# An antibody at the tryptophan loop of VapC

A tryptophan sits in a surface loop of the ribonuclease VapC, offering a binder both a broad aromatic face and a hydrogen-bonding ring nitrogen. Here an antibody Fv is edited against the surface around it. All structures and binding effects come from computation, and none has been measured.

The target: MGEGFLIDTNILIYYLADAMPEEELPKVEEILRKSFNVSIITKIEFLGWKGHTLEGFEKSKELISFAHVIPLTDEIADIAIELRRKVKVKLPDAVIAATALRHNLTLVTKNVKDFEKIEGLRIYNPFEKVDKRC

The starting antibody: VH: EVQLQQSGVELVRAGSSVKMSCKASGYTDTDNAINWVKQRPGQGLEWIGYNEIGTGATTYNEKFKGKTTLTVDKSSNTAYMQLRSLTSEDSAVYFCARPRRRRNAAYKIYWGQGTTLTVSS VL: DIQMTQIPSSLSASLGDRVSISCRASQDVNDFVNWYQQKPDGTIKLLIYFADNLQSGVPSRFSGSGSGTDYSLTISNLEQEDIATYFCQQFDEIPRTFGGGTKLEIK

Folding the sequences together gives this model.
């Protein structure tokens, strides 16, 4: 049973900038090959990022074209509503978390503190291993 | 070791133009943007703009439009910045900076050593 | 343009001390902050990228932290070689902007 993943906006930006931790890059690339899911919110944030260079925007459009973009359905919205009533979470993050919960996906993100209070949400943080391994 | 080699010290008259260079050595990746930064004495750093080596596209800080022209020569792996209509306000150290792009390598930004420009009246 | 307010502008500390430098953005910059070191000879290098990632080859006594609008660089166990000016930079939007710098001296 393969583990499914939902990719957060900053991970995509780090990946295109070649800024992923070297030890974790192989796992991130395997995720992108086998389980490249994003919320519609993530697509909007990623392609709408004001920090893109012109070349970076073109590469971002190409990268996102390989993603399975999960829409904001009524079922996901209902989960996001419950999350926002239970914990203090921004609307974009509530939709991302609800998307992961609805589809039983592990959220790939650096922003663990934004999501750690959400019950049942599995998180993979490629940046958690900042200590030396050699 | 990969380095950015900038052209030497420039002493020029007010009203003239100058063109300085930034050459990458030990590196063949041309897809990265070259950024240019100004540092006046006793002041901080100002971002001038970048030139995308692969496409030739240029984005300028609005403050430097009309003052600067950024170009690249892909065959020599050299970026150029031309400053025109020089005044004493243009006296500064100018840096180039470039991200290193290499598959499966740690993120890096390389900086040139700086080119000192002195504009005389 | 995003303003980066860096505090303090200068700092004097002893060998072995722990110091922190603050950088505040005029709006949320989403962790898109780099920290640079400029040595007295004028050379500049990257220390920290994306708010808290240590550049390869930089001593582990350097660390970055922060989120939103507030970011900091911490240097523990100060050494003589740490005499430099430190700059933060946002790259959440164009134009890129820098903090005003912090000149560190060791007494």
């Amino acid at each position: 049973m393969g583990e499914g993943f939902l990719i957060d906006t900053n991970i995509l930006i780090y990946y295109l900038a070649d800024a992923m931790p070297e030890e974790e890059l192989p796992k991130v690339e395997e995720i992108l090959r086998k389980s490249f899911n994003v919320s519609i919110i993530t697509k909007i944030e990623f392609l709408g990022w004001k920090g893109h260079t012109l070349e970076g925007f073109e590469k971002s459009k190409e990268l996102i074209s390989f993603a399975h973009v999960i829409p904001l359905t009524d079922e996901i919205a209902d989960i996001a509503i419950e999350l926002r009533r239970k914990v203090k979470v921004k609307l974009p993050d509530a939709v991302i978390a609800a998307t992961a919960l609805r589809h039983n996906l592990t959220l790939v993100t650096k922003n663990v503190k934004d999501f750690e209070k959400i019950e049942g949400l599995r998180i993979y943080n490629p940046f958690e291993k900042v200590d030396k391994r050699c | 070791e990969v380095q950015l080699q900038q052209s030497g010290v420039e002493l020029v008259r007010a009203g003239s133009s100058v063109k300085m260079s930034c050459k990458a050595s030990g590196y063949t990746d041309t897809d990265n943007a070259i950024n240019w930064v100004k540092q006046r004495p006793g002041q901080g750093l100002e971002w001038i703009g970048y030139n995308e080596i692969g496409t030739g596209a240029t984005t300028y800080n609005e403050k430097f439009k009309g003052k600067t022209t950024l170009t690249v020569d892909k065959s020599s792996n050299t970026a150029y910045m031309q400053l025109r209509s020089l005044t004493s306000e243009d006296s500064a150290v100018y840096f180039c900076a470039r991200p290193r792009r290499r598959r499966n390598a740690a993120y890096k930004i390389y900086w040139g050593q700086g080119t000192t420009l002195t504009v005389s009246s | 343009d995003i303003q980066m307010t860096q505090i303090p502008s200068s700092l004097s500390a002893s060998l072995g001390d722990r110091v922190s430098i603050s950088c505040r953005a005029s709006q949320d910059v989403n962790d898109f902050v780099n920290w640079y070191q400029q040595k007295p000879d004028g050379t500049i290098k990257l220390l920290i990228y994306f708010a808290d990632n240590l550049q390869s080859g930089v001593p582990s006594r350097f660390s970055g932290s922060g989120s939103g609008t507030d970011y900091s660089l911490t240097i523990s166990n100060l050494e003589q070689e740490d005499i430099a000016t430190y700059f933060c930079q946002q790259f959440d939007e164009i134009p890129r902007t820098f903090g005003g710098g912090t000149k560190l001296e060791i007494k």

Numbering is sequential along each chain, rather than following an antibody scheme. At the start, light-chain Phe32, Phe91 and Asp92 gather around that tryptophan, target Trp49. Light-chain Phe50 and heavy-chain Tyr107 cover target Ala19 and its neighbours, while heavy-chain Glu52 meets the helix at target Leu54 and Glu55.

## CDR-H2 and the target's Leu54 helix

The first trial pairs heavy-chain T55Y and N104G, and this binder is predicted to stick to the target better than the starting design. Thr55 has no steady contact, whereas tyrosine reaches target Leu54, Glu55 and Glu58, plausibly covering the leucine and the glutamates' hydrocarbon stems. Position 104, in CDR-H3, only grazes the target either way. Both edits are kept, their contributions unseparated.

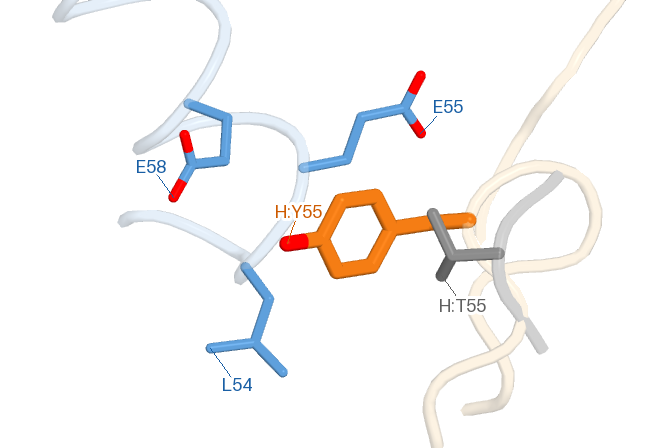
Heavy-chain T55Y beside target Leu54, Glu55 and Glu58, with the old side chain gray, the new one orange and target residues blue. These views use one predicted model apiece and draw its polar contacts as dashes; the text goes by what most predictions agree on, which may be fewer bonds.

Predicted affinity after heavy-chain A106G and light-chain I94P stands above that of the best design so far. Position 106 gives up a backbone hydrogen bond to target Glu22 and now brushes Asp18, while proline, like isoleucine, only skims target Lys50. These contacts explain little; glycine's flexibility or proline's rigidity may favor useful loop shapes. Both edits carry forward.

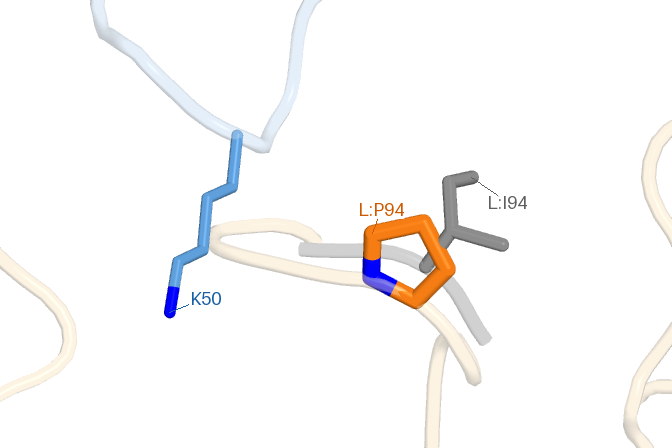
Light-chain I94P beside target Lys50.

Let's talk about heavy-chain Y55W with light-chain F32Q. The pair is predicted to hurt binding, and is dropped. Tryptophan covers the same helix residues as tyrosine. Glutamine, in CDR-L1, still meets target Trp49 but loses phenylalanine's contact with Ile13, and a polar amide is probably a poorer partner for this greasy patch.

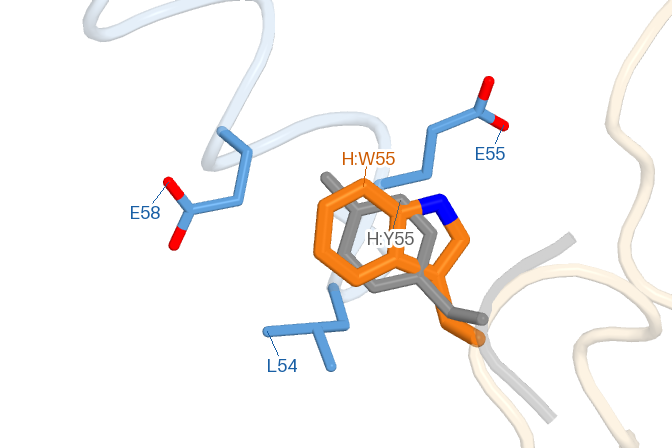
Heavy-chain Y55W against target Leu54, Glu55 and Glu58.

## Around target Tyr14, Ala17 and Ala19

Consider heavy-chain A57S with light-chain F50R. Relative to the best design so far, predicted affinity is sharply lowered. Beforehand, heavy-chain Ala57 rests on target Leu54, and light-chain Phe50 on target Tyr14, Ala17 and Ala19. Both edits put polar groups on nonpolar surfaces, a plausible cost, but the variant cannot be placed reliably and its contacts are unknown. Neither stays.

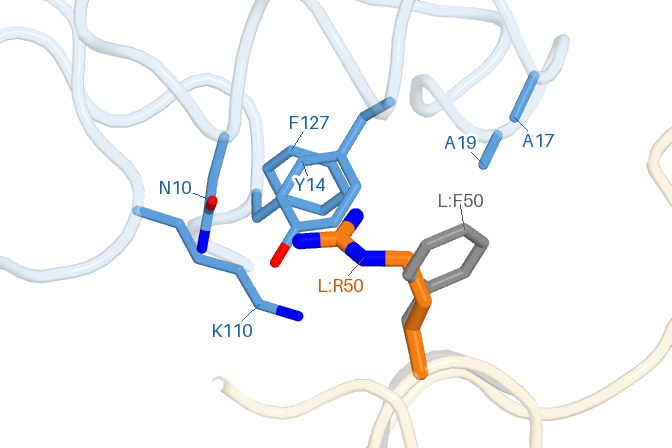
Light-chain F50R laid onto the earlier design's pose, with target Asn10, Tyr14, Ala17, Ala19, Lys110 and Phe127.

According to the prediction, the heavy-chain Y55W and Y107R variant binds worse than the best design so far, so it is discarded. Tryptophan again reaches nothing new. Tyr107 lies against target Ala17 and Ala19, whereas arginine merely brushes Ala17 and Asp18. A flat ring probably suits these methyl groups better, although both Y55W variants fall short and the tryptophan may share the blame.

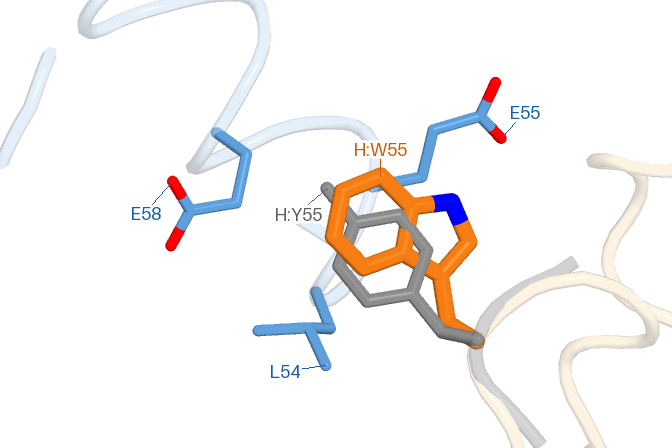
Heavy-chain Y55W with target Leu54, Glu55 and Glu58.

The binder bearing heavy-chain T58A and light-chain D31G is expected to stick better than the best design so far. Heavy-chain position 58 has no steady contact before or after, and light-chain position 31 loses only a faint touch on target Tyr14. The contacts don't explain the gain, but both edits are adopted.

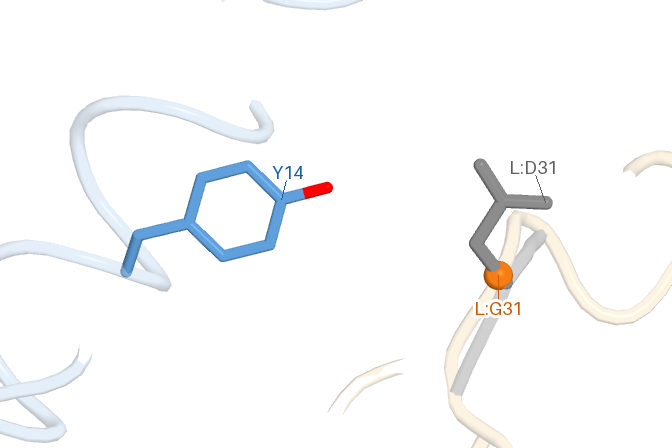
Light-chain D31G near target Tyr14.

## Polar contacts across the site

Computed affinity after heavy-chain Y50W and light-chain D52Q falls below that of the best design so far. Tryptophan leans on target Thr53 just as tyrosine does. Glutamine stays against target Lys110 but, being neutral, cannot keep aspartate's salt bridge, which is the likelier cost. The pair is set aside.

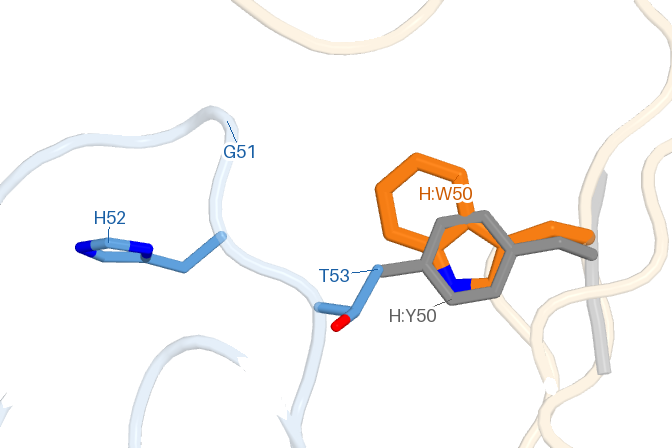
Heavy-chain Y50W near target Gly51, His52 and Thr53.

Now take heavy-chain R103I and G104T, both in CDR-H3. They are predicted to hurt binding badly and are not kept. Arg103 forms a salt bridge with target Glu29, while isoleucine finds no lasting partner. Gly104 lightly touches target Asp18 and Leu25, and threonine grazes Glu22 instead. Lost charge pairing and a less flexible loop could both contribute.

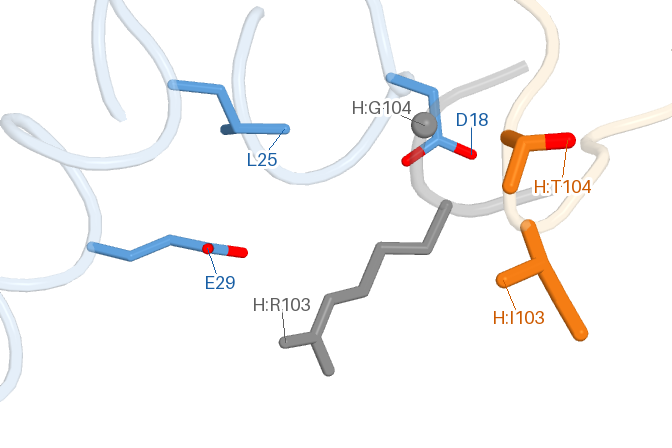
Heavy-chain R103I and G104T near target Asp18, Leu25 and Glu29.

Consider heavy-chain T30N and E52I. Modelled affinity is greatly lowered relative to the best design so far, which stays in place. Thr30 hardly reaches target Glu55, but Glu52 hydrogen-bonds to target Thr53 and the backbone of Leu54 and Glu55. Exposed amides at the start of a helix welcome a carboxylate, evidently even with an acidic side chain nearby. Isoleucine cannot accept those bonds, though without a dependable pose for the variant this explanation is tentative.

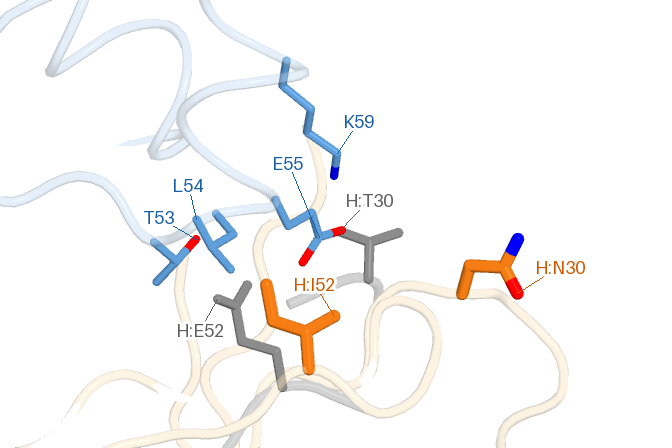
Heavy-chain E52I and T30N with target Thr53, Leu54, Glu55 and Lys59.

In the prediction, the heavy-chain R101T and light-chain R96F variant binds about as well as the best design so far, and is not adopted. Heavy-chain Arg101 hydrogen-bonds to the backbone of target Leu16 and lies along Ala17 and Asp18, but also approaches the like-charged Lys59. Threonine gives all that up. At light-chain 96, a hydrogen bond to the backbone of target Gly51 becomes ring packing. Losses and gains may cancel.

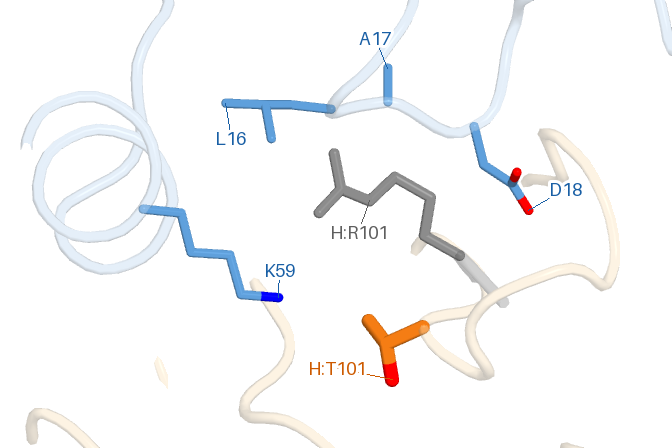
Heavy-chain R101T near target Leu16, Ala17, Asp18 and Lys59.

## Beside target Thr53 and Asp18

With heavy-chain Y50R and light-chain D52G, the binder is predicted to stick worse than the best design so far. Arginine still rests on target Thr53, but heavy-chain Glu52 loses its hydrogen bond to that residue. Glycine abandons the salt bridge to target Lys110 and just brushes Val130. Both variants lacking that bridge do worse, which suggests it matters, though neither isolates it. These edits are dropped.

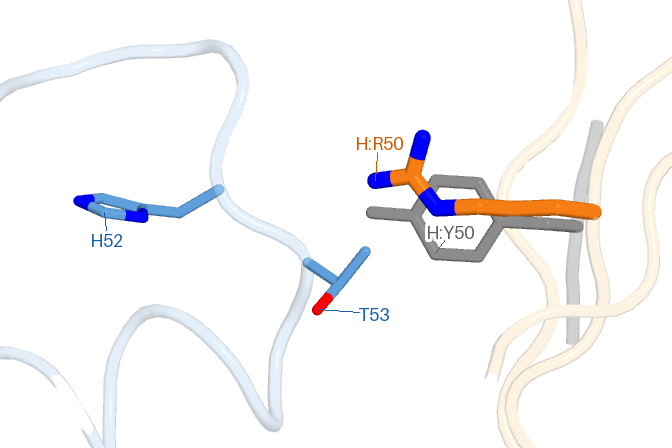
Heavy-chain Y50R beside target His52 and Thr53.

Expected affinity after heavy-chain N32S and G104S stands below that of the best design so far, so neither is retained. Position 32 skims target Glu55 either way. Ser104, like threonine earlier, grazes target Glu22 instead of Asp18 and Leu25, while heavy-chain Tyr107 loses its packing on target Ala17 and its backbone hydrogen bond with Asp18. Even a small side chain at 104 may unsettle the loop.

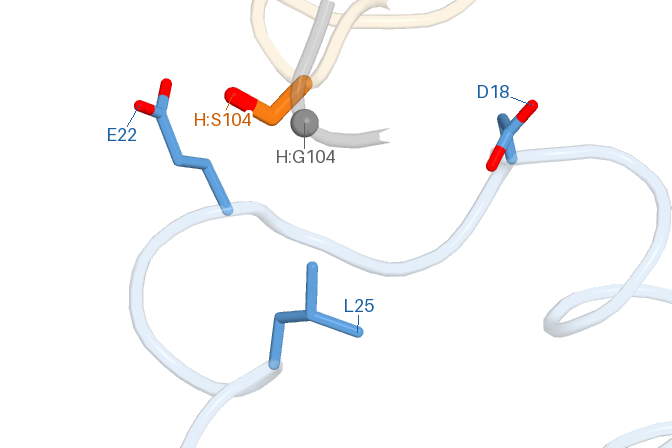
Heavy-chain G104S near target Asp18, Glu22 and Leu25.

Let's turn to heavy-chain Y50L and R102K. Together they leave predicted binding about the same, and are not carried forward. Leucine loses tyrosine's contact with target Thr53, which therefore seems dispensable. Lysine preserves arginine's charge and its faint touch on target Asp18.

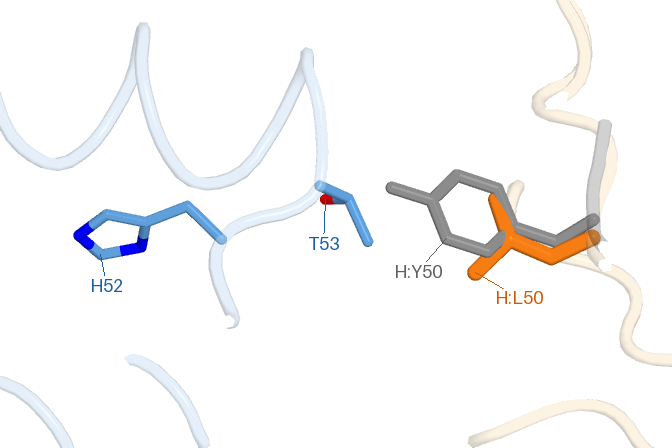
Heavy-chain Y50L beside target His52 and Thr53.

## The light-chain loops

Consider light-chain D92W and P94L, both in CDR-L3. Computed affinity drops far below that of the best design so far, and the pair is discarded. The new tryptophan packs on target Trp49 and keeps a backbone hydrogen bond to it, but Asp92's side-chain bond to Trp49 and backbone bond with Gly51 disappear. Leucine loses the packing that Pro94 by now makes on target Lys50, and light-chain Phe91 comes off Trp49. The added ring apparently cannot make up for a disrupted loop fit.

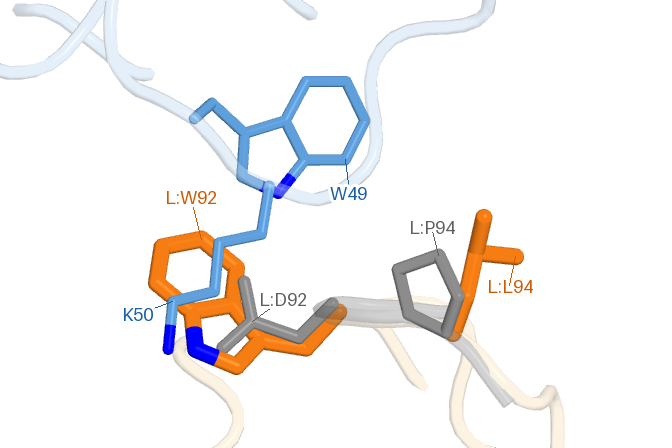
Light-chain D92W and P94L beside target Trp49 and Lys50.

According to the prediction, the heavy-chain P99R and light-chain N53M variant binds better than the best design so far. Heavy-chain Pro99 has no steady contact, whereas arginine reaches target Ala17. Light-chain Asn53 only skirts the target, but methionine settles against target Tyr14, Lys110 and Phe127, where a flexible, nonpolar chain should suit the rings and the lysine's stem. Light-chain Phe50 also gains contact with target Ile13. Either edit could drive the gain, and both are kept.

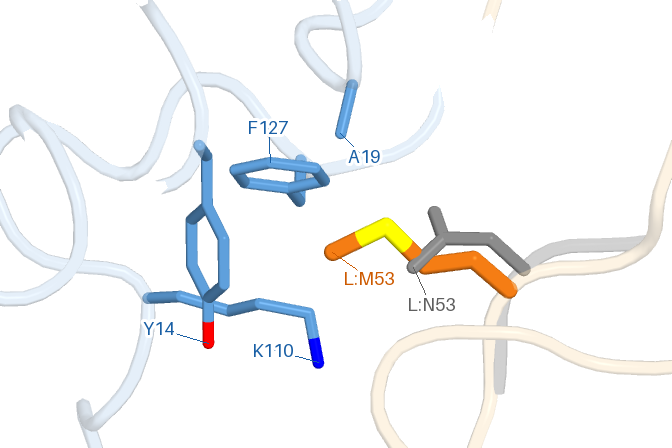
Light-chain N53M with target Tyr14, Ala19, Lys110 and Phe127.

## The heavy-chain side of the interface

The binder carrying heavy-chain Y50N and R102H is predicted to stick about as well as the best design so far, and does not replace it. Asparagine, like leucine, lets go of target Thr53, and histidine brushes target Asp18 as arginine does. Neither position seems to carry much of the interface.

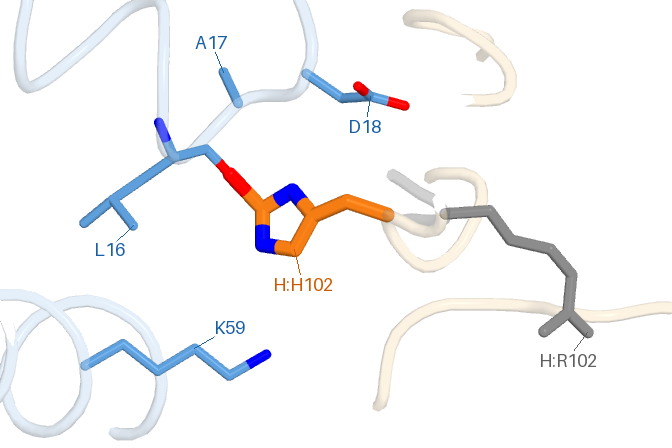
Heavy-chain R102H near target Leu16, Ala17, Asp18 and Lys59.

Predicted affinity after heavy-chain T30F and E52P stands far below that of the best design so far, and both are dropped. Position 30 has no steady contact with either side chain. Proline loses all of Glu52's contacts with target Thr53, Leu54 and Glu55. Heavy-chain Tyr55 also leaves target Leu54, and light-chain Phe32 leaves target Asn10. This fits an anchoring role for Glu52, although both its replacements come with an edit at position 30.

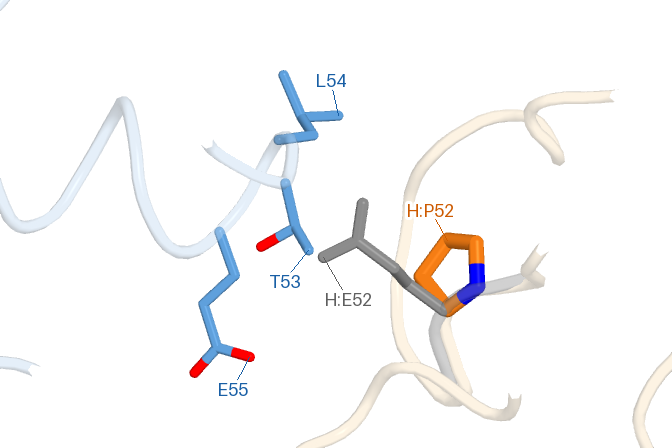
Heavy-chain E52P beside target Thr53, Leu54 and Glu55.

## What this target wants

The best design overall carries heavy-chain T55Y, T58A, P99R, N104G and A106G with light-chain D31G, N53M and I94P. It is predicted to bind far better than the start, with a confidently modelled interface.

Its sequence: VH: EVQLQQSGVELVRAGSSVKMSCKASGYTDTDNAINWVKQRPGQGLEWIGYNEIGYGAATYNEKFKGKTTLTVDKSSNTAYMQLRSLTSEDSAVYFCARRRRRRGAGYKIYWGQGTTLTVSS VL: DIQMTQIPSSLSASLGDRVSISCRASQDVNGFVNWYQQKPDGTIKLLIYFADMLQSGVPSRFSGSGSGTDYSLTISNLEQEDIATYFCQQFDEPPRTFGGGTKLEIK

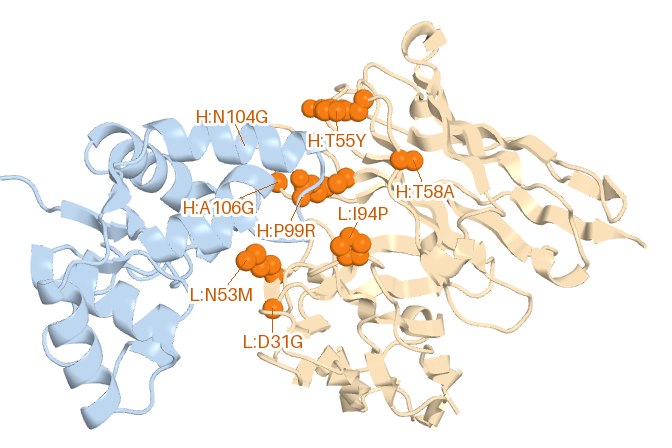
The final complex, with the target pale blue, the binder pale orange and side chains that differ from the start as orange spheres.

Since the edits come in pairs, single-position preferences are inferences. The predictions favor aromatic cover on the target's nonpolar patches: light-chain Phe32 and Phe91 at target Trp49, light-chain Phe50 and heavy-chain Tyr107 around target Ala17 and Ala19, and heavy-chain Tyr55 on target Leu54. Flexible, nonpolar light-chain Met53 extends that cover to target Phe127.

They also favor well-placed charges: heavy-chain Glu52 at the start of the target's Leu54 helix, light-chain Asp92 at target Trp49, light-chain Asp52 opposite target Lys110, and heavy-chain Arg103 opposite target Glu29. Glycines at heavy-chain 104 and 106 seem to let CDR-H3 hydrogen-bond its backbone to target Asp18, while light-chain Pro94 rests on target Lys50.

Heavy-chain 50 and 102 appear more tolerant. Elsewhere, the predictions argue against swapping the contact rings for polar side chains, giving up those charges, adding a side chain at heavy-chain 104, or using tryptophan where it reaches nothing new.